Scientist: The target is an autophagy-related protein: MAKSSSNFKLEHPLEKRQTEAARIRKKHPDRIPVIVEKANRSDIPSIDKKKYLVPADLTVGQFVYVIRKRIKLSAEKAIFVFVKNTLPSTAALMSAIYEENKDEDGFLYMTYSGENTFGFCK

The starting nanobody is: QVQLVESGGGLVQVGGSLRLSCVVSGSFKGQFTVGWYRQAPGKRREMVADIGALHFIFYAGSVKGRFTISRDNAKKTSYLQMNNVKPEDTGVYYCRLAESGMYWGQGTQVTVSS

Predicted structure:
């Protein structure tokens, strides 16, 4: 079977996702629409908010810190945030990551895990 | 034909709170995407907040952290909760559907007094 890419994609049809992302980008071009989801097999705490509008000039590392705070991860625990099954540079701008990795629907999808391997790739 | 009716405006003291409502009636096509706008005396109409079909919400920098937009799709109603109001929040507040961008109601006046 084709592998499910995200719960957000399962909840909302493509046309609806495309329309919303287009509205966001047209009306608020300084914001990056991001969907953040937990890797299925990770024990890391679940996030209660998956929909983010991220400043285009924020770095990946700064956004990872936002996710860490949102899930209330203790300081000694690691978090890894993946885009298309790879770890982006923490120094990269979210706008650069978006342009290179945005989905066909116009959203950027990020998956976080407590492990430095994306569980679906094993 | 779409009709938008804003309500809930009035006089409020600095630091106080007020809740505005926008009821949409009539038939409209598309998603219930709502924007709240305001116009202060001598200024252009500016966006305050909007909420999209998938619940992506924007706030103008001047109201972020103080105002909260929400909507009830079943009642075709959007709310703008205004907290910790400031004198610069004074103005006429309007709602608009994104798909009906040429249609404005009469608005509701908010006046912030010290």
């Amino acid at each position: 079977m084709a592998k499910s890419s995200s719960n957000f994609k399962l909840e909302h049809p493509l046309e609806k996702r495309q329309t919303e992302a287009a509205r966001i980008r047209k009306k608020h071009p300084d914001r990056i629409p991001v969907i953040v989801e937990k890797a299925n097999r990770s024990d890391i705490p679940s996030i209660d908010k998956k929909k983010y509008l991220v400043p285009a000039d924020l770095t990946v590392g700064q956004f990872v810190y936002v996710i860490r705070k949102r899930i209330k991860l203790s300081a000694e625990k690691a978090i890894f945030v993946f885009v298309k099954n790879t770890l982006p540079s923490t120094a990269a701008l979210m706008s650069a990551i978006y342009e290179e990795n945005k989905d066909e629907d116009g959203f950027l999808y990020m998956t976080y895990s407590g492990e430095n391997t994306f569980g679906f790739c094993k | 034909q779409v009709q938008l009716v804003e309500s809930g405006g009035g006089l409020v003291q600095v630091g106080g709170s007020l809740r505005l409502s926008c009821v949409v009636s009539g038939s409209f096509k598309g998603q219930f995407t709502v924007g709240w706008y305001r116009q202060a005396p001598g200024k252009r109409r500016e966006m305050v907040a909007d909420i999209g079909a998938l619940h992506f919400i924007f706030y103008a920098g001047s109201v972020k952290g103080r105002f909260t937009i929400s909507r009830d799709n079943a009642k075709k109603t959007s709310y703008l909760q205004m907290n910790n109001v400031k004198p610069e929040d004074t103005g006429v507040y309007y709602c608009r559907l994104a798909e009906s961008g040429m249609y404005w109601g009469q608005g509701t006046q908010v006046t912030v007094s010290s």

Colleague: All structures and binding effects here come from computation, not measurement.

Scientist: Numbering each chain sequentially, is the nanobody predicted to bind worse after changing its isoleucine 57 to tyrosine?

Colleague: No, it is predicted to bind about the same. Ile57, in CDR2, only grazes the target's Leu53, and tyrosine finds no lasting contact. Elsewhere, a backbone hydrogen bond to target Glu20 and a like-charge pairing both disappear, perhaps offsetting each other. The starting design remains the baseline.

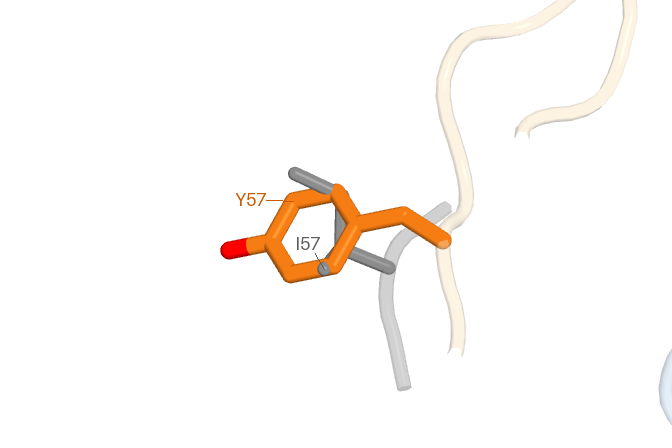
Isoleucine 57 to tyrosine, with the old side chain gray and the new one orange; target residues, blue in these close-ups, are too distant to appear. These views use one predicted model apiece and draw its polar contacts as dashes; a bond that most other predictions lack is treated as absent in the text.

Scientist: Would you expect changing leucine 54 to serine to help the binder engage the target?

Colleague: No, it should hinder engagement severely. Leu54, in CDR2, rests against the target's Phe8, His12, Lys16, Arg17 and Glu20, with backbone hydrogen bonds to Glu20 and Lys51. With serine, no reliable binding arrangement emerges, probably because a small polar side chain cannot fill that space. Leucine stays.

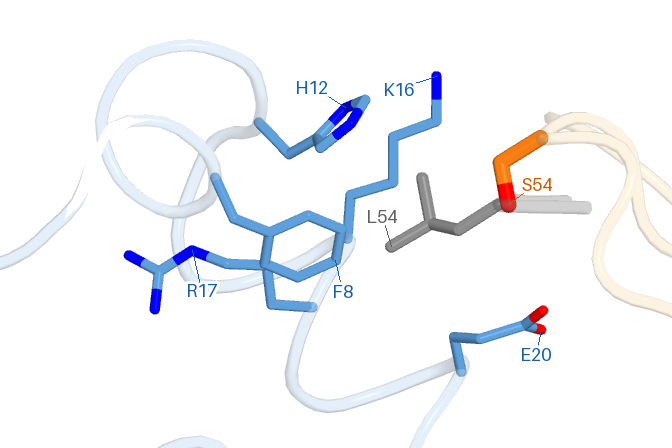
Leucine 54 to serine, overlaid on the baseline pose, with target Phe8, His12, Lys16, Arg17 and Glu20.

Scientist: Does changing glycine 52 to threonine weaken predicted binding?

Colleague: No, it strengthens predicted binding. Gly52, in CDR2, hardly reaches the target's Glu20 and Arg23, whereas threonine lies against Glu20 and hydrogen-bonds to it, a job that suits its hydroxyl. Neighboring contacts shift too: binder Asp50 loses its salt bridge to target Arg23 but gains a hydrogen bond to His28, and binder Phe56 reaches target Phe8. Thr52 joins the baseline.

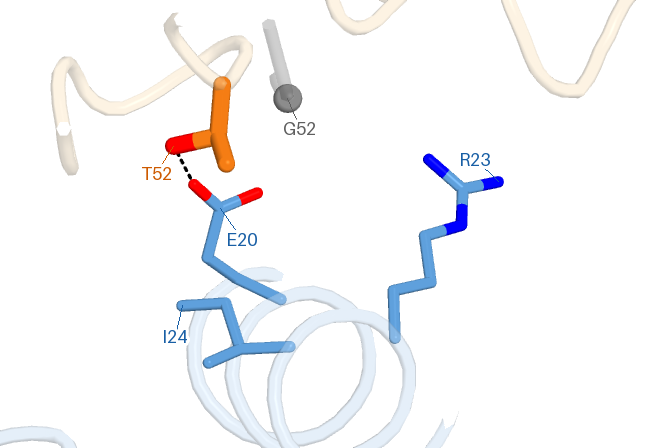
Glycine 52 to threonine, with target Glu20, Arg23 and Ile24.

Scientist: Does changing threonine 33 to tryptophan make the modelled binder stickier?

Colleague: Yes, stickier in the model. In this baseline, Thr33 of CDR1 has no persistent contact. Tryptophan spans the target's Arg23, Ile24 and Lys27, and its broad ring plausibly suits both the isoleucine and the long hydrocarbon stems of the basic residues. The binder's framework Met47 also reaches Lys27. Trp33 carries forward.

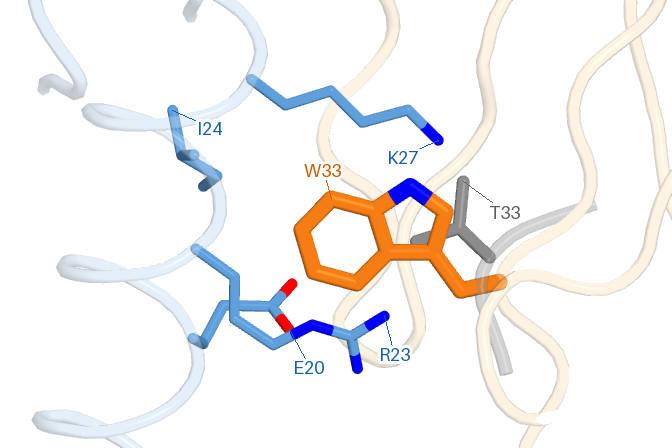
Threonine 33 to tryptophan, with target Glu20, Arg23, Ile24 and Lys27.

Scientist: The alanine 98 to tryptophan variant and the baseline are predicted to bind about equally. True or false?

Colleague: False; the variant is predicted to bind far worse. Ala98, in CDR3, just brushes the target's Lys27, and with tryptophan the complex has no dependable placement. The ring may crowd the interface or disturb the loop, but the contacts cannot say which. Alanine stays.

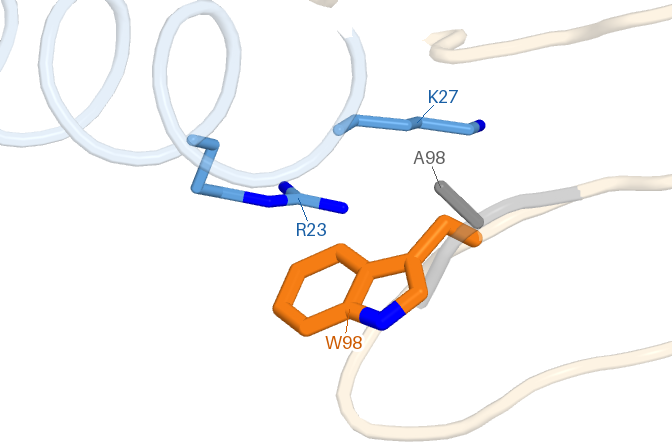
Alanine 98 to tryptophan, overlaid on the baseline pose, with target Arg23 and Lys27.

Scientist: Is the histidine 55 to glycine version a better predicted binder than the baseline?

Colleague: No, the predictions are on par. Both residues at this CDR2 position only skim the target's Glu20 and Lys51, so the histidine ring seems to contribute little. The baseline keeps His55.

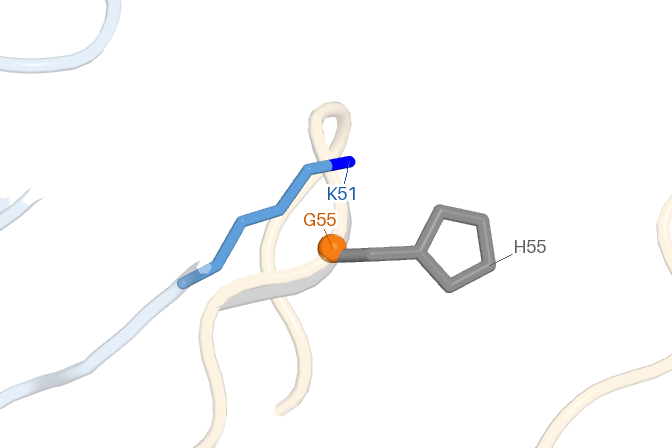
Histidine 55 to glycine, with target Lys51.

Scientist: Is predicted binding worse after changing leucine 54 to serine together with isoleucine 57 to lysine?

Colleague: Yes, predicted binding is much worse. Leu54 loses its seat among the target's Phe8, His12, Lys16 and Glu20, and no convincing complex replaces it. Ile57 has little contact to lose. Serine alone is so damaging in the starting design that it could explain this, leaving lysine's effect unknown. Neither substitution is kept.

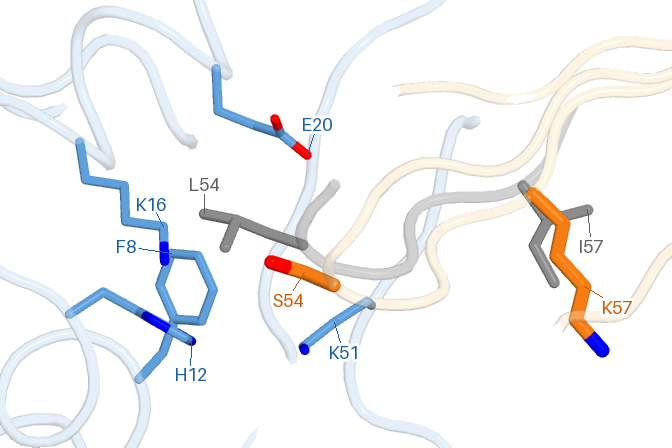
Leucine 54 to serine and isoleucine 57 to lysine, overlaid on the baseline pose, with target Phe8, His12, Lys16, Glu20 and Lys51.

Scientist: Would you expect changing leucine 54 to isoleucine to help engagement?

Colleague: No, it should hinder it greatly, and the binder's position becomes uncertain. Isoleucine matches leucine in size and greasiness but branches closer to the backbone. That suggests the site beside the target's Phe8 and His12 selects for shape, or that the loop needs leucine to present its backbone hydrogen bonds. The baseline stands.

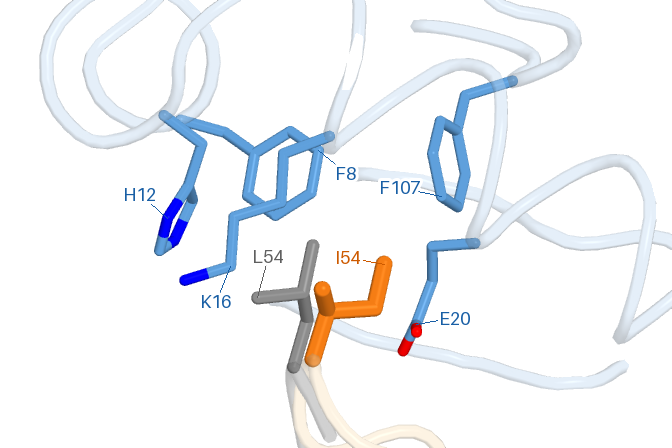
Leucine 54 to isoleucine, overlaid on the baseline pose, with target Phe8, His12, Lys16, Glu20 and Phe107.

Scientist: Does changing leucine 54 to glutamine make this a weaker binder in the predictions?

Colleague: Yes, it is predicted to be far weaker, with no trustworthy docking. Glutamine has the reach, but it puts a polar amide where leucine offers hydrocarbon to the target's Phe8 and the stem of Lys16. Length alone apparently cannot satisfy this site, so leucine remains.

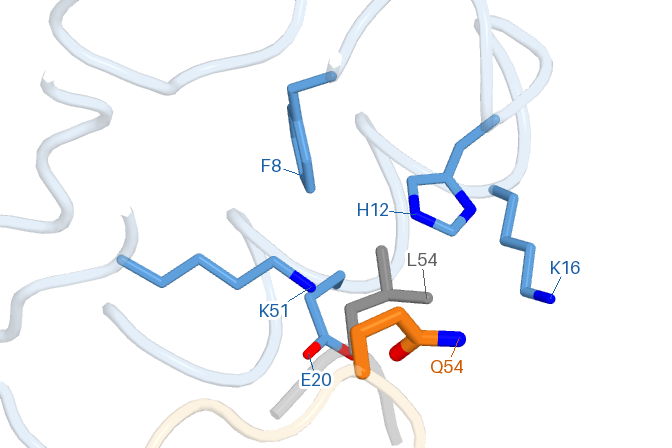
Leucine 54 to glutamine, overlaid on the baseline pose, with target Phe8, His12, Lys16, Glu20 and Lys51.

Scientist: Do glutamine 31 to glutamate and alanine 53 to glycine together make the modelled binder stickier?

Colleague: Yes, it is predicted to be stickier. Gln31, in CDR1, scarcely meets the target's Lys16, while negatively charged glutamate forms a salt bridge with it. Position 53, in CDR2, only grazes target Glu20 either way, although glycine may ease the loop's turn. Binder Met47 loses contact with target Lys27. Both substitutions enter the baseline, but this trial cannot divide the credit.

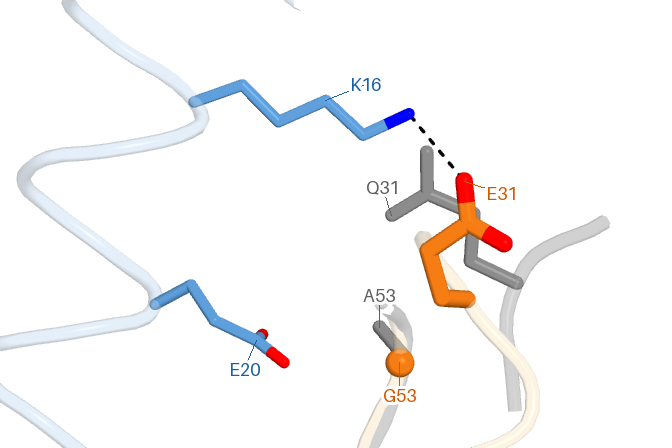
Glutamine 31 to glutamate and alanine 53 to glycine, with target Lys16 and Glu20.

Scientist: The glutamate 31 to glycine variant and the baseline have about equal predicted binding. True or false?

Colleague: True, the predictions are about equal. Glycine gives up the salt bridge to the target's Lys16 and makes no stable contact instead. The bridge therefore looks dispensable, which cautions against crediting it for the previous gain. The baseline retains Glu31.

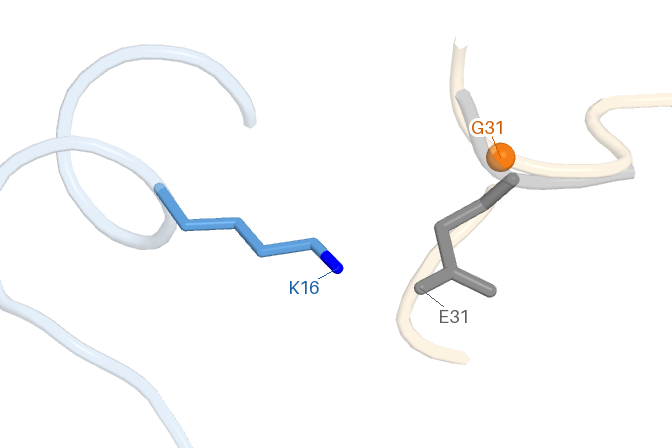
Glutamate 31 to glycine, with target Lys16.

Scientist: Is the aspartate 50 to tryptophan version predicted to be the better binder?

Colleague: No, it is a far poorer one in the model, without a credible bound arrangement. Asp50, in CDR2, forms a salt bridge with the target's Lys27 and hydrogen-bonds to His28 while resting against it. Tryptophan removes the complementary charge and adds bulk, and either could be responsible. Aspartate stays.

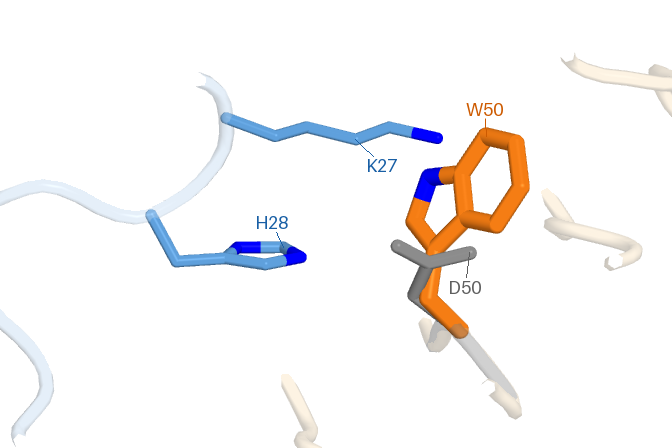
Aspartate 50 to tryptophan, overlaid on the baseline pose, with target Lys27 and His28.

Scientist: Is the binder predicted to bind worse after changing phenylalanine 56 to methionine?

Colleague: Yes, far worse by prediction. Phe56, in CDR2, nestles among the target's Phe8, Ile24, Ile35, Lys51, Leu53 and Phe107. Methionine keeps much of that, but trades Phe8 and Ile35 for Pro33 and Tyr52. A rigid aromatic ring probably fills this largely hydrophobic pocket better than a flexible chain does. Phe56 is retained.

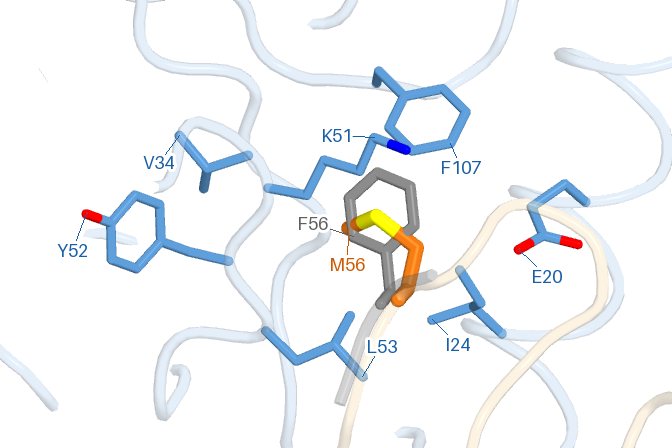
Phenylalanine 56 to methionine, with target Ile24, Lys51, Tyr52, Leu53 and Phe107.

Scientist: Would you expect threonine 52 to isoleucine plus glycine 53 to aspartate to help engagement?

Colleague: No, they should hinder it badly, leaving no well-defined complex. Thr52 hydrogen-bonds to the target's Glu20 and leans on Ile24. Isoleucine lacks that hydroxyl, while aspartate would bring a negative charge near Glu20, where Gly53 makes only faint contact. Either could hurt, and neither is carried forward.

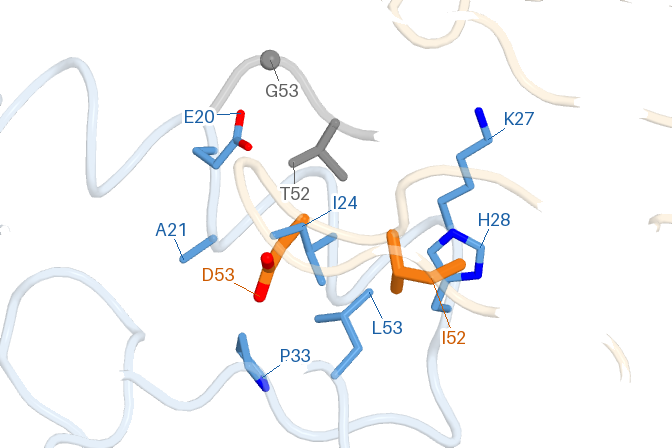
Threonine 52 to isoleucine and glycine 53 to aspartate, overlaid on the baseline pose, with target Glu20, Ala21 and Ile24.

Scientist: Does changing leucine 54 to tryptophan weaken predicted binding?

Colleague: Yes, predicted binding is much weaker, and the binder has no assured placement. Tryptophan is probably too large for leucine's space among the target's Phe8, His12, Lys16 and Glu20. With serine, glutamine and isoleucine also faring poorly, the site seems to need both leucine's shape and its nonpolar character. The baseline is unchanged.

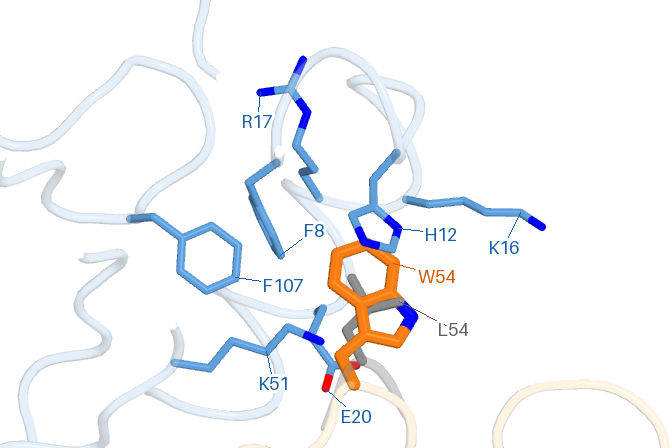
Leucine 54 to tryptophan, with target Phe8, His12, Lys16, Glu20 and Phe107.

Scientist: Does changing threonine 52 to phenylalanine make the modelled binder stickier?

Colleague: No, it is predicted to be far less sticky, with no settled binding position. Phenylalanine cannot make threonine's hydrogen bond to the target's Glu20. Since glycine also lacks that bond yet still docks in the starting design, crowding near target Ile24 likely matters too. Threonine stays.

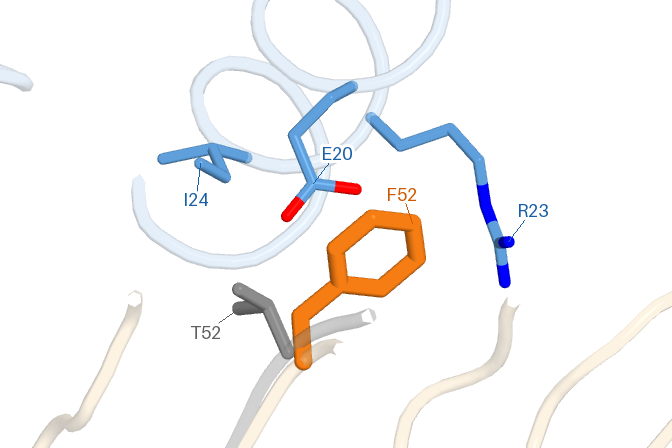
Threonine 52 to phenylalanine, overlaid on the baseline pose, with target Glu20, Arg23 and Ile24.

Scientist: Which design comes out best overall?

Colleague: The one carrying Glu31, Trp33, Thr52 and Gly53. It is predicted to bind far better than the starting design, with a confidently modelled interface. Its sequence is: QVQLVESGGGLVQVGGSLRLSCVVSGSFKGEFWVGWYRQAPGKRREMVADITGLHFIFYAGSVKGRFTISRDNAKKTSYLQMNNVKPEDTGVYYCRLAESGMYWGQGTQVTVSS

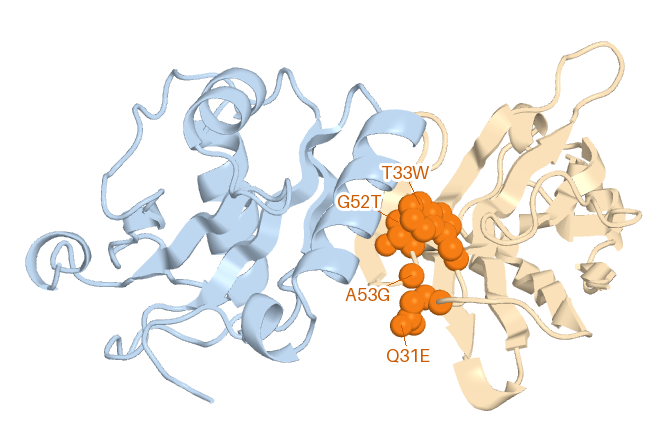
The final complex, with the target pale blue, the binder pale orange and the side chains that differ from the start as orange spheres.

Scientist: What does this target want from a binder?

Colleague: The predictions favor a closely fitted CDR2: leucine at 54 against the target's Phe8 and His12, phenylalanine at 56 in the hydrophobic pocket, a small hydroxyl-bearing residue at 52 for Glu20, and aspartate at 50 for Lys27 and His28. They also favor a broad ring at binder position 33, across target Arg23, Ile24 and Lys27. Binder Phe58 lies against target His28 and Arg31, and binder Glu99 pairs with target Arg23, though neither is varied here.

Binder positions 31, 55 and 57 look more forgiving, and glycine suits 53. The predictions argue against bulky rings at 50, 52 and 98, methionine at 56, and replacing Leu54, even with its isomer.